Nanobody variants against a HIT domain-containing protein

The target is a HIT domain-containing protein, with sequence: MLANDLCVAFFDRSPVNPGHLLIIPKAHRRDWFAMTDVERQAMAALLEEGKALLAARFQPDGYNIGLNCGAAAGQTVFHCHCHLIPRYVGDMSDPRGGVRGVIPSRQRTAISQQAKAL

The starting nanobody, numbered sequentially along its chain, is: QVQLQESGGGLVQPGGSLRLSCAASGSVSGIYLAGWYRQAPGKQREPVAISIPDGSTAYAEPVKGRFTISRDNAQNKVYLQMNSLKPEDTAVYYCWLLDSSAPEPSWGQGTQVTVSS

Backbone model:
């Protein structure tokens, strides 16, 4: 567990990949937009510390960072969670697009469609 | 629906100790997050402590080393042990809890802590 003045980080109990880290404010904030400016700065600082921890323990090949804000965006727990998800070569067949995959049919658009047409 | 009830507040002399309890009842599936807030007269509500699912805890700077949050997941209870109390700790203390099956936190009614000689 990592912490600073305003935020705390801990591992997700249902990780997407090994080392999936959650960063939350100590105060109750519904989502990213409800946080104060100093809380957002504290969260960014813990993201850097979290990345260093994950690099040392898991040697990921990349990272996704994201927040779900509102039920329409898939938020199911209404206390702000910032996800730091380590990525590893081979963890999916075509990772191109990354966070564009929040609507899976739209993760890979014109480039994927053009390549398939050949 | 989860209901929270705090207890253990009261009047205590500076340097004294109190233990606050927060009992969760209703449709409790398990404690995901739990915490304590406080609000002193004329001041904004401020976080005091938070309990994380992995058993870790974190604290606001003014209470570090003096206060300890803990939880009993089997009995659905959350505690705040307050040691070395100071007059500036005088406030109404509220517990809050996110149940693992609920999207929204539940809030207690608060318990008064007064630190005075």
């Amino acid at each position: 567990m990592l912490a600073n003045d305003l935020c705390v980080a801990f591992f997700d109990r249902s990780p997407v990949n090994p080392g999936h880290l959650l960063i939350i404010p100590k105060a109750h904030r519904r989502d990213w937009f409800a946080m104060t400016d100093v809380e957002r700065q504290a969260m960014a600082a813990l993201l850097e510390e979290g990345k260093a921890l994950l690099a040392a323990r898991f040697q990921p090949d990349g990272y996704n960072i994201g927040l779900n804000c509102g039920a329409a965006a898939g938020q199911t727990v209404f206390h702000c969670h910032c996800h730091l998800i380590p990525r590893y070569v081979g963890d999916m067949s075509d990772p191109r697009g990354g966070v564009r995959g929040v609507i899976p049919s739209r993760q890979r658009t014109a480039i994927s469609q053009q390549a398939k047409a050949l | 629906q989860v209901q929270l009830q705090e207890s253990g507040g009261g009047l205590v002399q500076p340097g004294g100790s109190l233990r606050l309890s927060c009992a969760a009842s209703g449709s409790v599936s398990g404690i995901y997050l739990a915490g304590w807030y406080r609000q002193a007269p004329g001041k904004q509500r401020e976080p005091v402590a938070i309990s994380i699912p992995d058993g870790s805890t974190a604290y606001a700077e003014p209470v570090k080393g003096r206060f300890t949050i803990s939880r009993d997941n089997a009995q659905n209870k959350v505690y705040l042990q307050m040691n070395s109390l100071k007059p500036e700790d005088t406030a109404v203390y509220y517990c809050w809890l996110l149940d693992s099956s609920a999207p929204e936190p539940s809030w207690g009614q608060g318990t008064q802590v007064t630190v005075s000689s």

All structures and reported effects come from computational prediction rather than measurement.

The binder is first changed by L98Y/E104L in CDR3. L98 rests on target V77 and H79, while E104 lies against target F78 and forms a salt bridge with R30. What follows for predicted binding is impairment. Y98 adds hydrogen bonds to target H28 and the F78 backbone, but leucine cannot pair with R30, which may outweigh that gain.

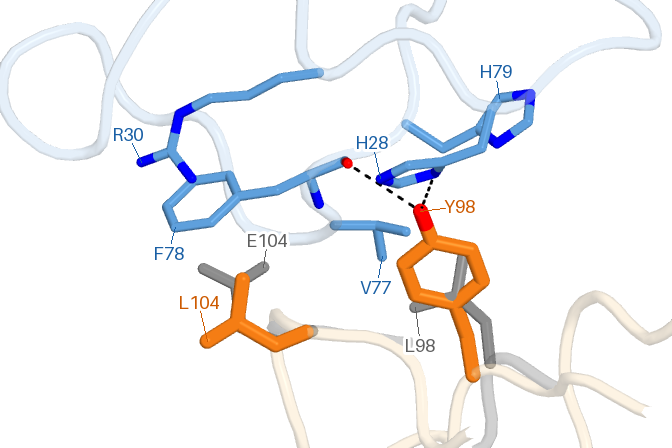
L98Y/E104L near target H28, R30, F78 and H79, with old side chains gray, new ones orange and target residues blue. Dashes in these pictures mark polar contacts in a single prediction; the text goes by what most predictions agree on, which may be fewer bonds.

I52W/P105H replaces a CDR2 contact with target F10 and a CDR3 contact with target H28. The prediction is a much worse binder. No reliable complex emerges, so crowding by either larger side chain is only a guess.

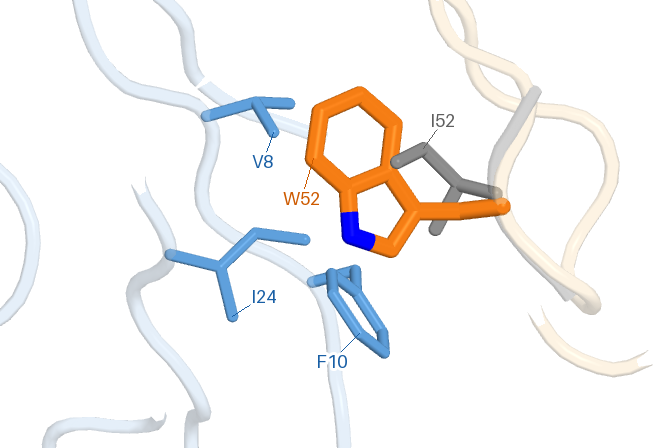
I52W near target V8, F10 and I24, overlaid on the earlier design's pose.

Y32, in CDR1, sits against target V77 and H81 and hydrogen-bonds to the latter; Y59, in CDR2, bonds through its backbone to target K26. When Y32N/Y59I is introduced into the working design, modelled binding is greatly weakened. I59 keeps the backbone bond, whereas N32 only grazes V77. Asparagine is probably too short to do the tyrosine's job.

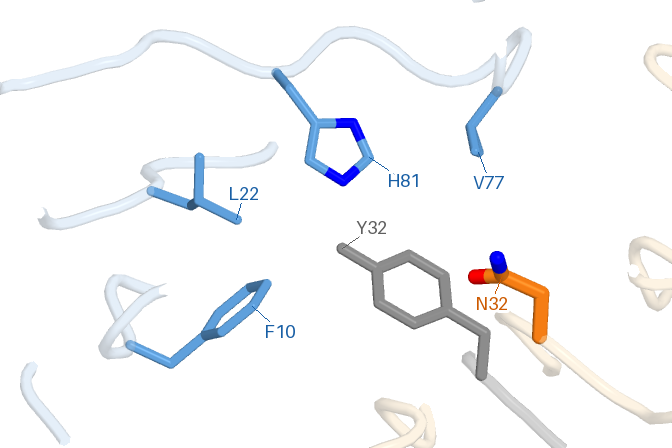
Y32N near target F10, L22, V77 and H81.

In CDR2, I50 contacts target K26 and P53 contacts target F10. Under the I50Y/P53Q variant, interaction with the target is predicted to be strongly disfavoured. The binder has no dependable placement, which leaves the cause open.

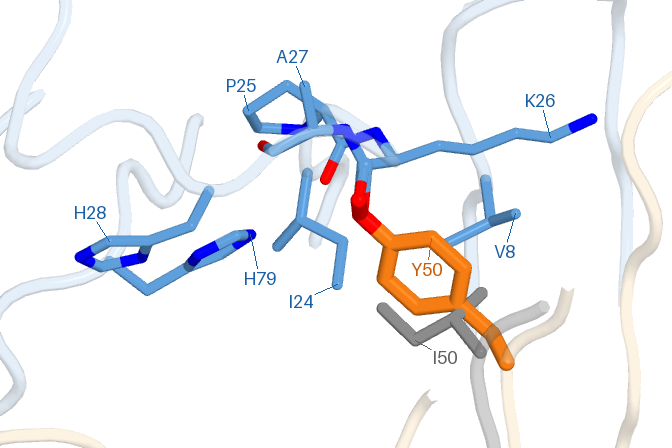
I50Y near target I24, K26, H28 and H79.

D54Y/L98E alters a CDR2 residue that brushes target M1 and F10, together with the leucine on target V77 and H79. The model output is severely impaired binding. The docking is uncertain, though a charge placed against valine is a plausible liability.

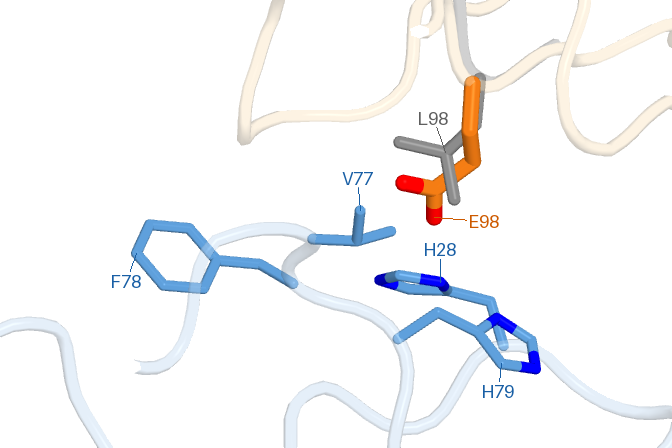
L98E near target H28, V77, F78 and H79.

The binder is next changed by D54N/L98Y, at the same peripheral aspartate and the same leucine on target V77 and H79. The prediction shows essentially no net effect on binding. Y98 hydrogen-bonds to target H28, H79 and the F78 backbone, while binder I50 and P53 lose their packing. Tyrosine seems tolerated here, which points to E104L as the earlier problem.

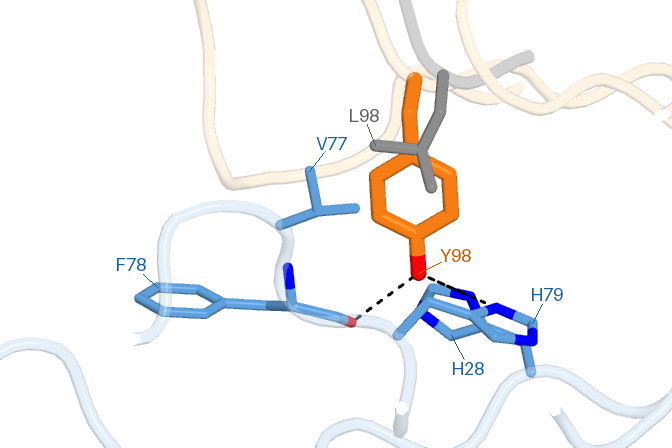
L98Y near target H28, V77, F78 and H79.

D54N/E104G changes the aspartate near target F10 and the glutamate that meets target R30 and F78. The expected result is a worse binder. Glycine forms no salt bridge and hardly reaches F78. Both variants lacking E104 decline while D54N/L98Y holds level, suggesting that the charge pair matters.

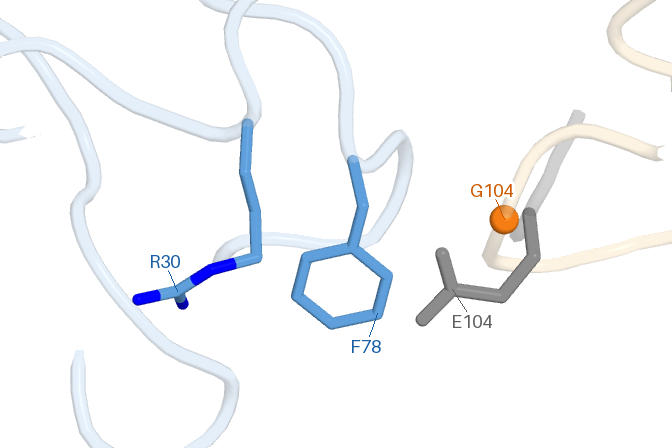
E104G near target R30 and F78.

P103, in CDR3, lies against target F78 and shares a backbone hydrogen bond with it; Y59 has its backbone bond to target K26. When Y59I/P103F is introduced, predicted binding is weakened. Both bonds survive and F103 also reaches target T76, but framework Y37 of the binder loses contact with target A27 and the H28 backbone. That shift may be the cost, and either replacement could cause it.

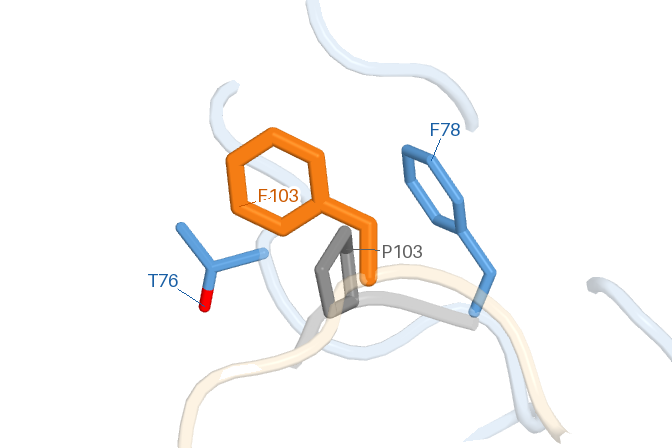
P103F near target T76 and F78.

In CDR2, P53 rests on target F10 and T57 skims target M1. Under P53W/T57V, interaction is predicted to be favoured, and this becomes the working design. W53 spans target F10 and R13, and binder Y32 gains contact with F10, although I50 slips off target K26. A broad indole suits both a phenyl ring and an arginine. V57 makes no lasting contact, so W53 is the likelier contributor, though it is not tested alone.

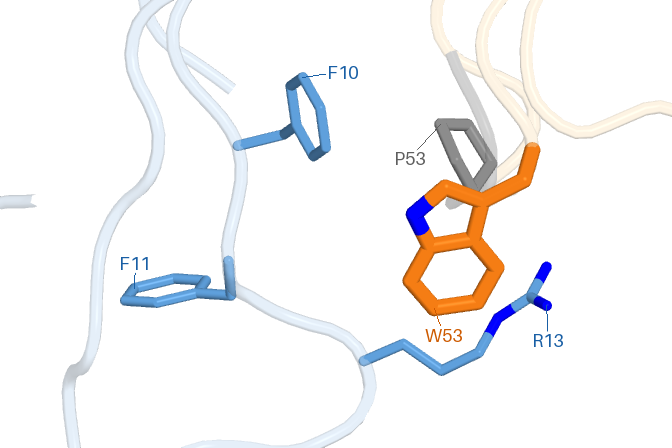
P53W near target F10, F11 and R13.

D54W/W96N changes the aspartate at the edge of target F10 and the CDR3 tryptophan against target H79. The model reports heavily impaired binding. No trustworthy arrangement is found; lost ring packing at 96 and added bulk at 54 are both candidate causes.

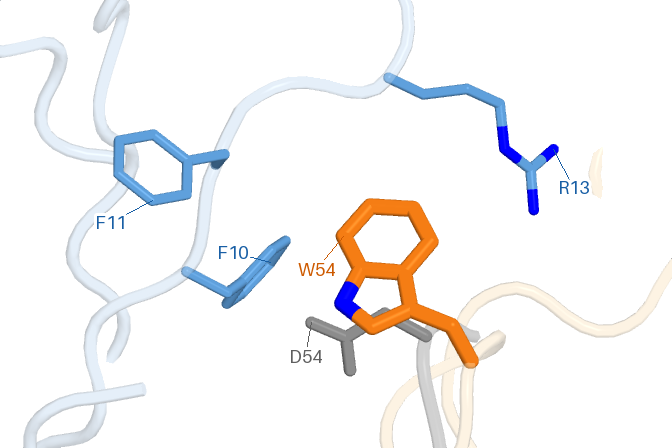
D54W near target F10, F11 and R13, overlaid on the earlier design's pose.

The binder is changed by I52L/W53G, where I52 covers target V8 and F10, and W53 covers F10 and R13. A large impairment of computed binding follows. L52 keeps the same partners, but G53 offers only a backbone hydrogen bond to R13, and binder Y32 leaves F10. This supports a role for the tryptophan's surface, and glycine may also loosen the loop.

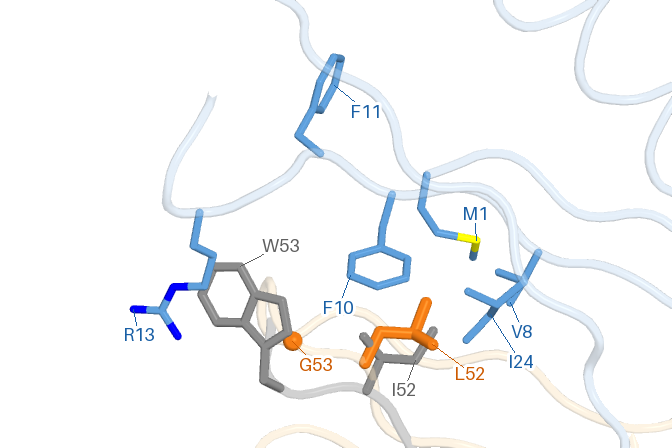
I52L/W53G near target V8, F10 and R13.

I50H/P103Q replaces an isoleucine now only lightly touching target I24, P25 and K26, and the proline on target F78. The prediction is a better binder, which is carried forward as the working design. H50 lies against K26 and hydrogen-bonds to its backbone, as isoleucine's side chain cannot. Q103 keeps the F78 contacts and adds target T76. Binder Y37 and W53 gain bonds to the target backbone at K26 and F11, respectively. These polar contacts may explain the gain, but the replacements cannot be credited separately.

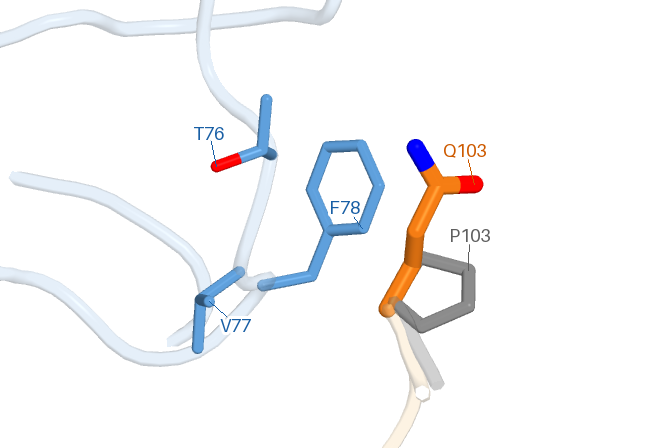
P103Q near target T76, V77 and F78.

In CDR1, Y32 now contacts target F10 and R13 and still bonds to H81, while L33 sits on target F10 and I24. When Y32F/L33N is introduced, expected binding is sharply weakened. The complex cannot be modelled reliably. Losing the hydroxyl that presumably bonds to H81 could hurt, as could putting an amide on a hydrophobic patch.

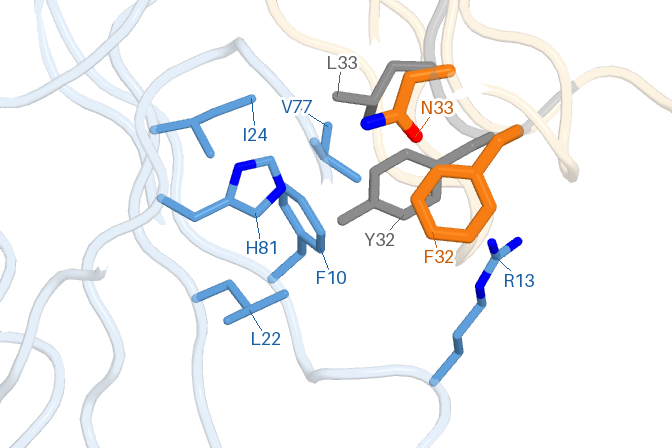
Y32F/L33N near target F10, I24 and H81, overlaid on the earlier design's pose.

Y32W/Q103F alters the tyrosine among target F10, R13 and H81 and the glutamine on target T76 and F78. Under this variant, modelled interaction is strongly disfavoured. No convincing binding mode appears. Each replacement of Y32 accompanies a large loss, hinting that both its size and its hydroxyl matter, but F103 also features in an earlier decline.

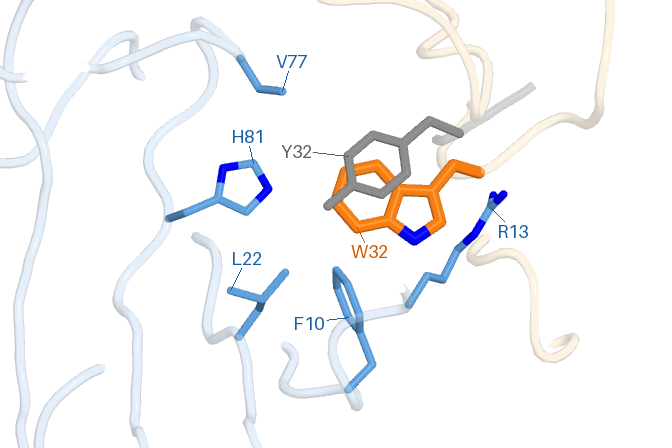
Y32W near target F10, R13, V77 and H81.

H50Y/W96D changes the histidine bonded to the target K26 backbone and the tryptophan now against target H28 and H79. The model output is greatly impaired binding, with the binder's position unresolved. Tyrosine at 50 and a small polar residue at 96 each recur from other unfavourable variants, so either may be responsible.

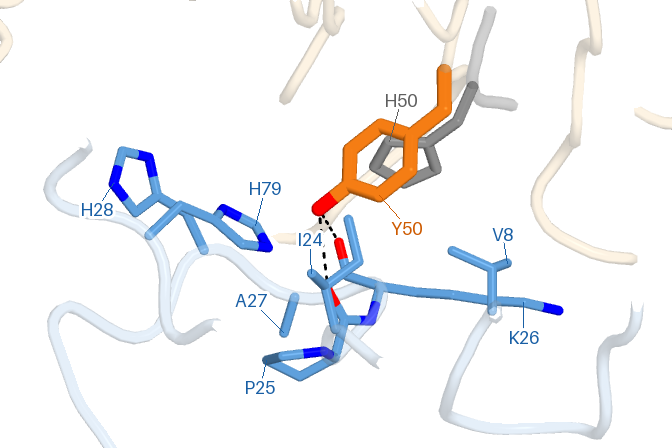
H50Y near target I24, K26, H28 and H79.

The binder is changed by L33T/S100W, where L33 rests on target F10 and I24 and S100, in CDR3, hydrogen-bonds to target R13. What follows is a severe impairment of predicted binding. With no credible structure, the reason is uncertain: threonine may cover too little of the hydrophobic patch, or tryptophan may not fit beside R13.

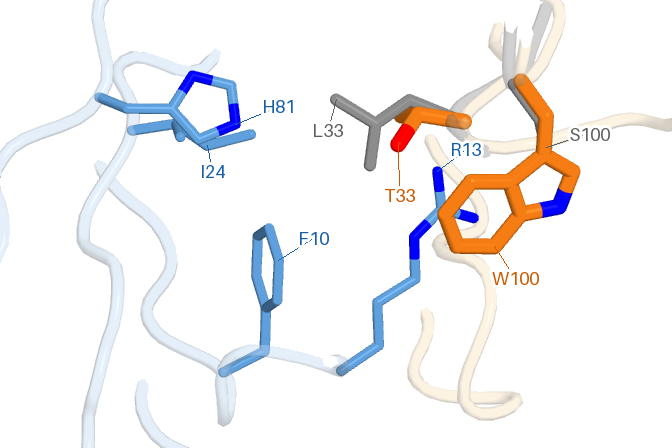
L33T/S100W near target F10, R13 and I24, overlaid on the earlier design's pose.

The best design overall carries I50H/P53W/T57V/P103Q. It has a confidently modelled interface and is predicted to bind better than the starting nanobody. Its sequence is: QVQLQESGGGLVQPGGSLRLSCAASGSVSGIYLAGWYRQAPGKQREPVAHSIWDGSVAYAEPVKGRFTISRDNAQNKVYLQMNSLKPEDTAVYYCWLLDSSAQEPSWGQGTQVTVSS

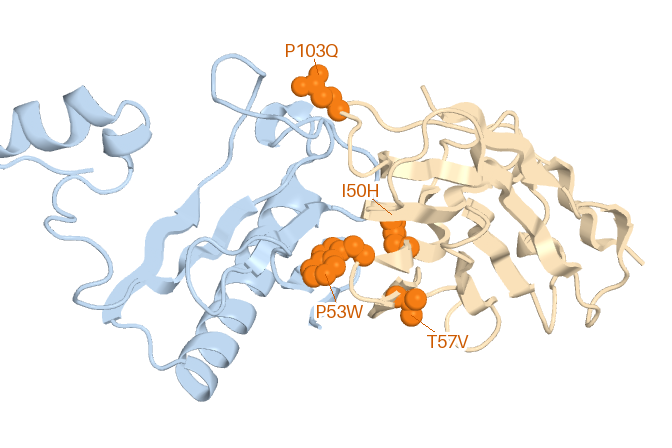
The whole final complex, with the target pale blue, the binder pale orange and side chains that differ from the start as orange spheres.

For this target, the predictions favour hydrophobic cover over V8, F10 and I24, supplied by binder L33 and I52, with a large aromatic at 53 extending to target R13. They favour tyrosine at binder 32 to bond with target H81, and compact histidine at 50 to join Y37 and Y59 in bonding to the target K26 backbone. In CDR3, they favour tryptophan at 96 against target H28 and H79, leucine or perhaps tyrosine at 98 on V77, glutamine at 103 along T76 and F78, and glutamate at 104 opposite R30.

The changes to avoid, on these predictions, are removing that glutamate, shrinking W53, replacing Y32, and putting small polar residues at 33 or 96. Tyrosine at 50, tryptophan at 52 or 100, aromatics at 54, glutamate at 98 and phenylalanine at 103 also appear only in unfavourable variants. Every replacement is tested as part of a pair, so each single-position preference remains an inference.